# A helical minibinder against an ASCH domain protein

The binder covers a largely helical surface of an ASCH domain-containing protein from Bacillota. Exposed hydrophobic side chains lie among acidic residues and lysines, with strand residues along one side. The binder, 65 residues long, meets this surface with two helices.

Target sequence: MKCLTIMEPYATLIALGNKRIETRSWKTSFRGRIAIHASKNINKASKEDCLIAEYLTILQPDYIQLAKDKKTVYNFDFGKVVAYADLVDCVQMKVLTDEHAVLSNGLKVEGDELLFGNFEPGRYAWILENVEKVEAAGEVVKGRLGLWNLEV

Starting binder: MIDKEFLDFFKKTLKEQFKKISNVIDKYISGEIDSKEFSEKLSRRLENLYAFLEFQKEVIEAANE

All structures and binding effects described here are computed, and none is measured. Each candidate is built on the running best, initially the starting binder, and compared with it. Mutations always belong to the binder and come in pairs, so assigning an effect to either one is an inference.

## Contacts with the target's helices

The first candidate is E5Q/N48G. E5, in helix 1, forms a salt bridge with target K44, while N48, in helix 2, rests on target A53 and E54 and hydrogen-bonds to T57. The pair is predicted to be damaging, and no reliable binding arrangement emerges. Glutamine gives up the charge, and glycine both removes a side chain and tends to destabilize helices.

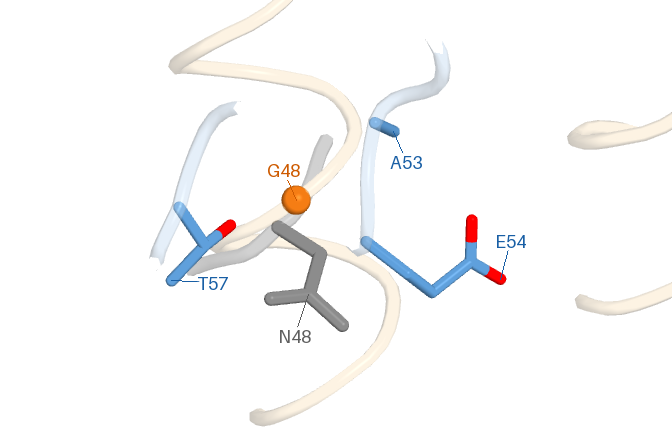
N48G beside target A53, E54 and T57, with the old side chain gray, the new one orange and target residues blue. These views use one predicted model apiece and draw its polar contacts as dashes; the text follows the consensus of the predictions, so the two can differ.

Q17G/N23F alters helix 1, where Q17 lies against target A53 and hydrogen-bonds to E54, and N23 only grazes target E99. The result is a predicted loss, with the binder's placement uncertain. Glycine cannot reproduce the glutamine's contacts, which may explain it.

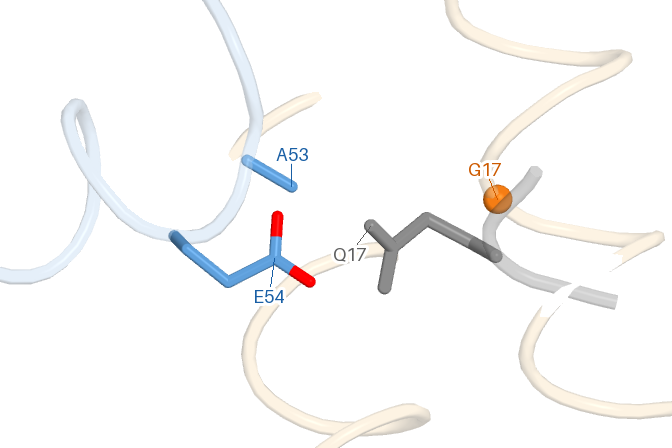
Q17G with target A53 and E54.

In F9R/T13L, the original F9 sits against target L51 and I52, and T13 scarcely reaches A53. This candidate is predicted to be strongly advantageous and becomes the running best. R9 lies along target E48, forming a salt bridge with it and a hydrogen bond to its backbone, while L13 covers target I52. The pair seems to divide the work: arginine engages the acid, and leucine takes over hydrophobic packing one helical turn away.

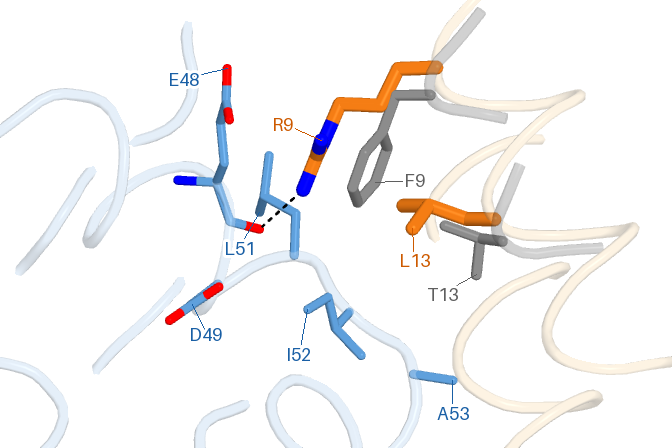
F9R and T13L with target E48, D49, L51, I52 and A53.

R9N/A51S replaces that arginine, the partner of target E48, and an alanine in helix 2 at the fringe of target T57 and Q60. A large predicted loss follows, and the complex cannot be modelled with confidence. Asparagine probably lacks the reach, as well as the charge, to engage the glutamate.

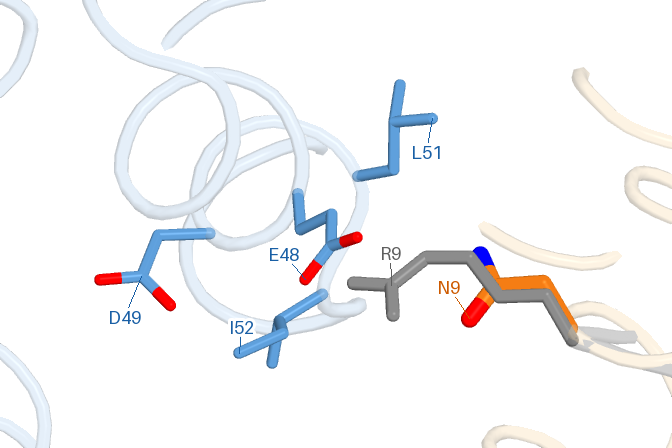
R9N near target E48, D49, L51 and I52.

K19R/N48P changes a lysine with no stable target contact and the asparagine bonded to target T57. It is predicted to be damaging. P48 touches target A53, E54 and T57, and binder A51 now meets T57, but the hydrogen bond is gone. Proline also lacks the backbone NH that a helix needs, making it the likelier cause.

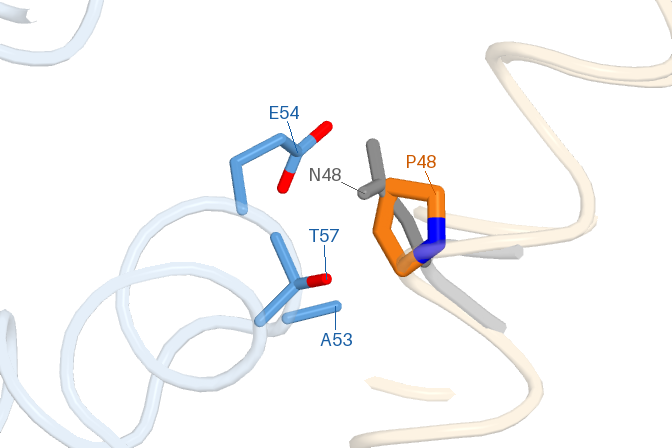
N48P with target A53, E54 and T57.

## The hydrophobic patch and the charged rim

F55W/E65Q concerns the far end of the binder. F55 occupies a patch formed by target L51, L56, Q60 and I64, while the terminal E65 brushes target K70. The outcome is a predicted gain, and both mutations enter the running best. W55 keeps the earlier contacts and extends to target Q65, L66 and T72, whereas binder Q65 remains peripheral. The larger indole ring plausibly covers the patch more completely.

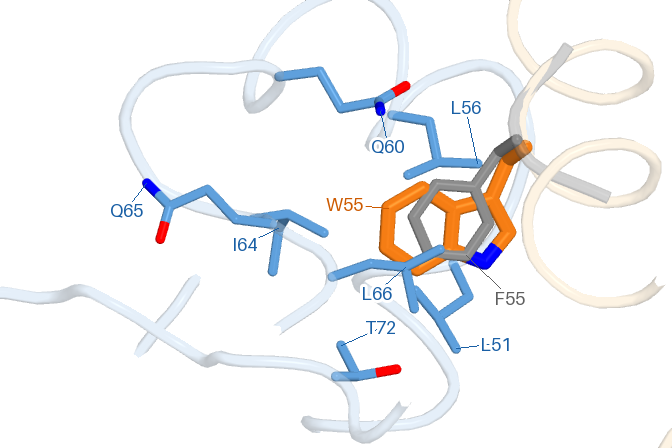
F55W among target L51, L56, Q60, I64, Q65, L66 and T72.

E5F/N48E revisits two positions. E5 pairs with target K44 but also lies near the like-charged target E48, and N48 contacts target A53, E54 and T57. The combination is predicted to be severely damaging and yields no dependable model of the complex. Phenylalanine forfeits the salt bridge, and the new glutamate would face the acidic target E54 and D112.

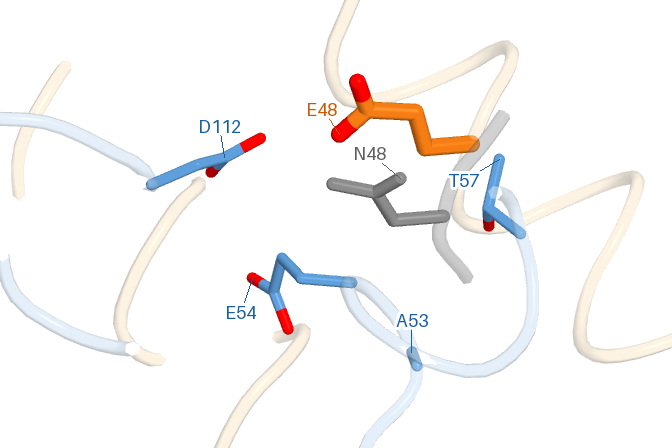
N48E near target A53, E54, T57 and D112.

K20S/R44Y replaces two basic residues, K20 paired with target E54 and R44 with target D112. The predicted loss is large, and the binding mode is left unresolved. Neither replacement is charged, which suggests that this acidic region favors positive partners.

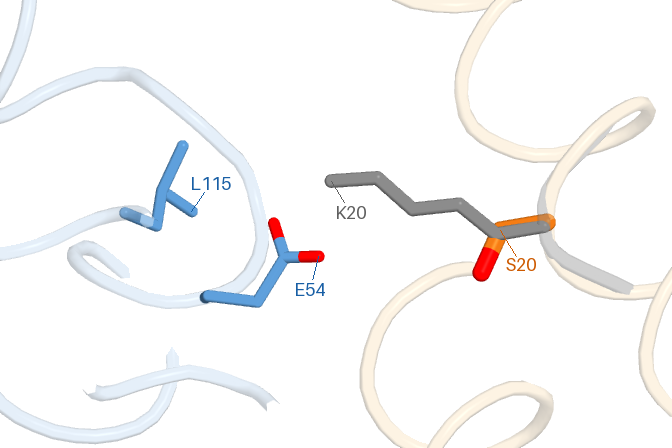
K20S near target E54 and L115, with the variant superimposed on the earlier design's pose.

R9V/K20F removes the arginine lying along target E48 and the lysine paired with target E54. This is predicted to be very damaging, with no trustworthy placement of the binder. Hydrophobic side chains are presumably poor substitutes opposite these glutamates.

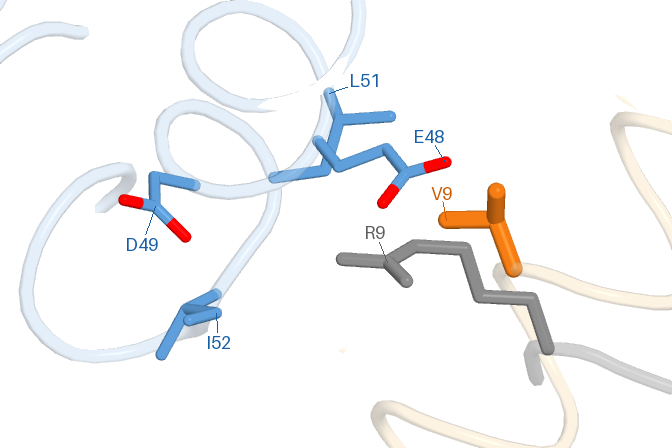
R9V near target E48, D49, L51 and I52.

N48F/W55F changes the asparagine bonded to target T57 and the tryptophan spanning the hydrophobic patch. A large loss is predicted. F48 lies on target A53, E54 and T57 without a hydrogen bond, F55 no longer reaches target Q65, L66 or T72, and binder R45 loses its salt bridge to target D112. Reduced coverage of the patch and fewer polar interactions may both contribute.

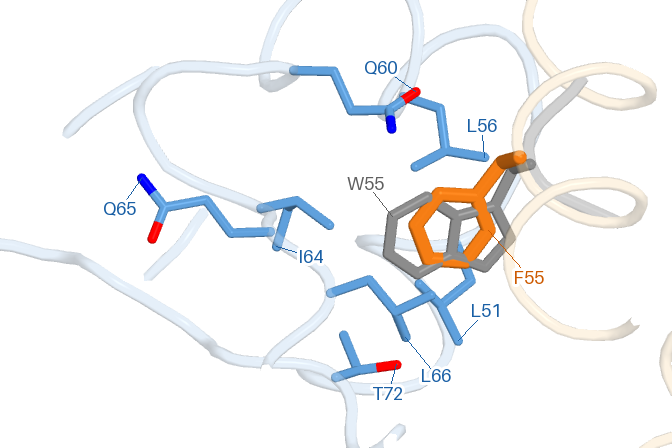
W55F among target L51, L56, Q60, I64, Q65, L66 and T72.

In N23L/R44F, N23 is marginal to target E99, and R44 forms a salt bridge with target D112. The candidate is predicted to be strongly damaging. L23 stays marginal, F44 merely rests against the aspartate, and a salt bridge between binder K27 and target E99 disappears. Weaker charge pairing along the rim is a likely explanation.

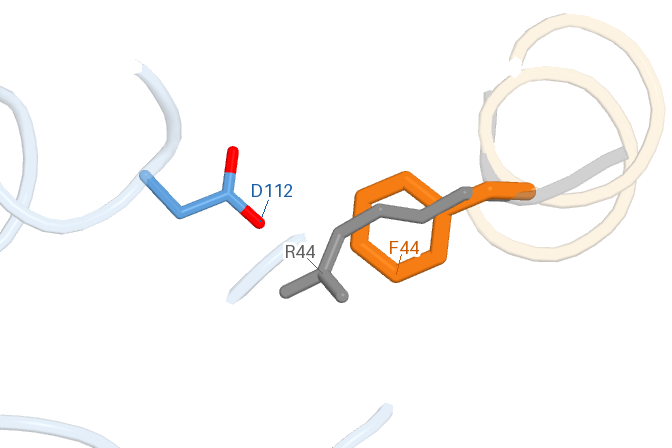
R44F beside target D112.

## The central contacts and their surroundings

N48Y/E58K replaces the asparagine over target A53, E54 and T57, together with a glutamate that just reaches target L66. It is predicted to be advantageous and is adopted as the running best. Y48 packs against the same residues and extends to target D112, to which it hydrogen-bonds. K58 only skims target Q60 and L66. Tyrosine appears to combine a broad packing surface with a hydroxyl that phenylalanine lacks, although the charge reversal at position 58 could also help.

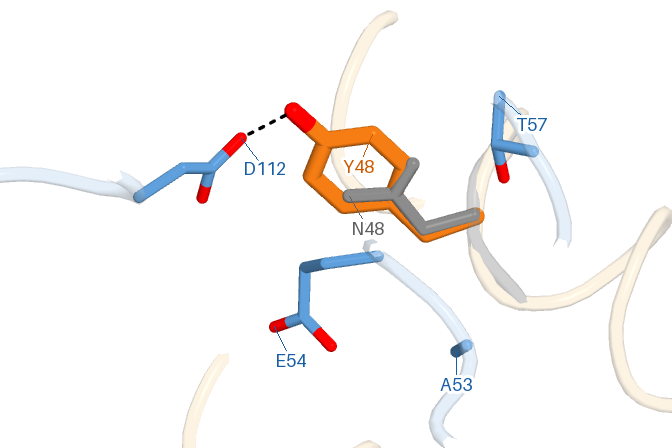
N48Y with target A53, E54, T57 and D112.

F6Y/K19R changes two helix 1 residues without persistent target contacts. The pair is predicted to be tolerated, with essentially no change, and the running best is retained. Neither new side chain engages the target. This supports the idea that proline caused the earlier loss with K19R/N48P.

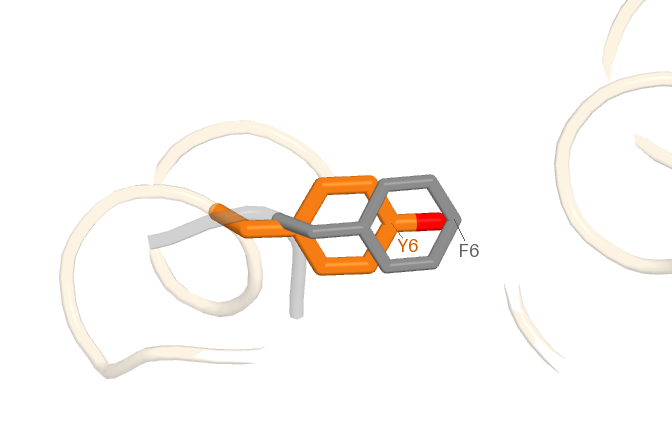
F6Y, with no target residue close enough to be drawn.

L13Y/W55N alters the leucine on target I52 and the tryptophan on the patch around target L56 and I64. The result is a large predicted loss, without a well-defined complex. The small, polar asparagine would leave much of the patch uncovered, and tyrosine may fit less well than leucine.

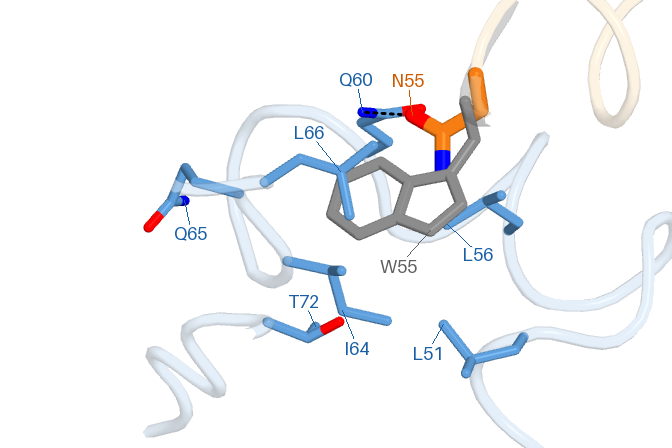
W55N near target L51, L56, Q60, I64, Q65, L66 and T72.

K20Q/A63D replaces the lysine paired with target E54 and an alanine at the edge of target K70. These mutations are predicted to be damaging. Q20 makes no lasting contact, and D63 remains barely in touch with K70. A salt bridge thus appears to be lost without compensation.

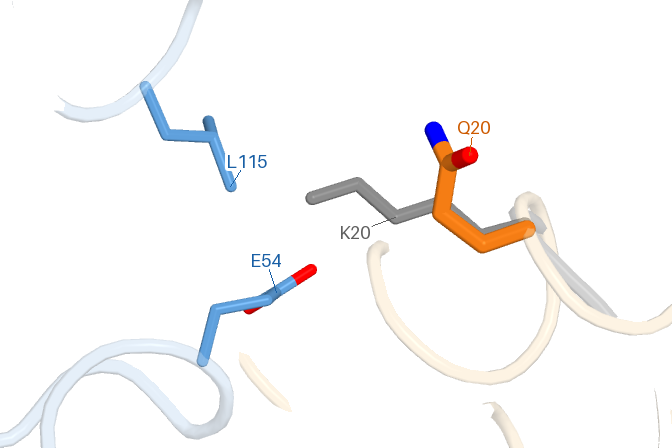
K20Q near target E54 and L115.

I25F/W55Y changes an isoleucine with no regular target contact and the tryptophan covering the patch. The predicted loss is substantial. F25 stays out of contact, while Y55 touches target L51 and L56 and hydrogen-bonds to T72 but gives up Q60, I64, Q65 and L66. Binder R44 regains a salt bridge to target D112, and binder A62 loses a backbone hydrogen bond to target K70. The new polar contacts seem not to offset the reduced packing.

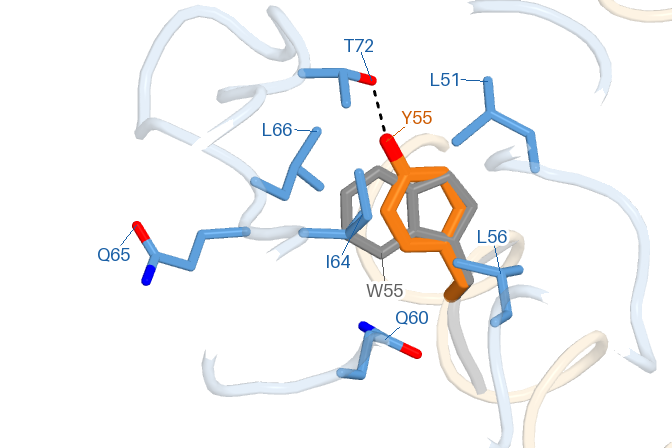
W55Y among target L51, L56, Q60, I64, Q65, L66 and T72.

## The interface as a whole

The best design overall carries F9R/T13L/N48Y/F55W/E58K/E65Q. It is predicted to be a large gain over the starting binder, and its interface is modelled with confidence.

Final binder: MIDKEFLDRFKKLLKEQFKKISNVIDKYISGEIDSKEFSEKLSRRLEYLYAFLEWQKKVIEAANQ

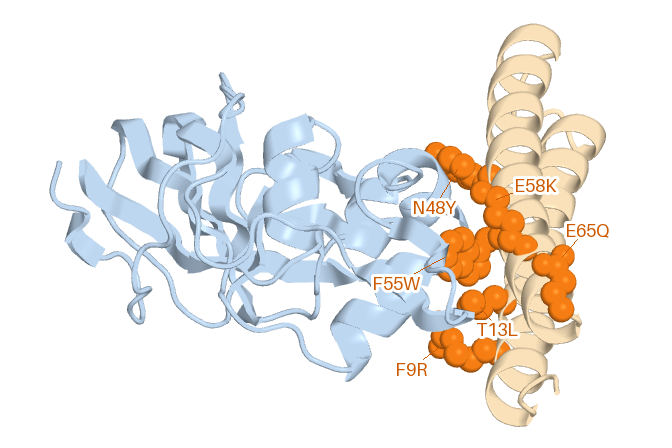
The final complex, with the target pale blue, the binder pale orange and the side chains that differ from the start as orange spheres.

The predictions favor a hydrophobic center bordered by complementary charges. Binder position 55 is best served by tryptophan, spanning the target from L51 and L56 to L66 and T72, with binder V59 alongside. Leucine at position 13 covers target I52, and binder Q17 and F52 meet target A53. At position 48, tyrosine offers both packing and a hydrogen bond to target D112.

Around this center, the models favor arginine at position 9 for target E48, lysine at 20 for E54, arginine at 45 for E54 and D112, and lysine at 27 for E99. Binder E5 complements target K44. Arginine at 44 also seems worth keeping, although its salt bridge is absent from the final model. With the caution that every mutation has a partner, the predictions argue against neutralizing positions 5, 9, 20 or 44, shrinking residue 55, placing an acid at 48, or introducing glycine or proline into the contacting helices.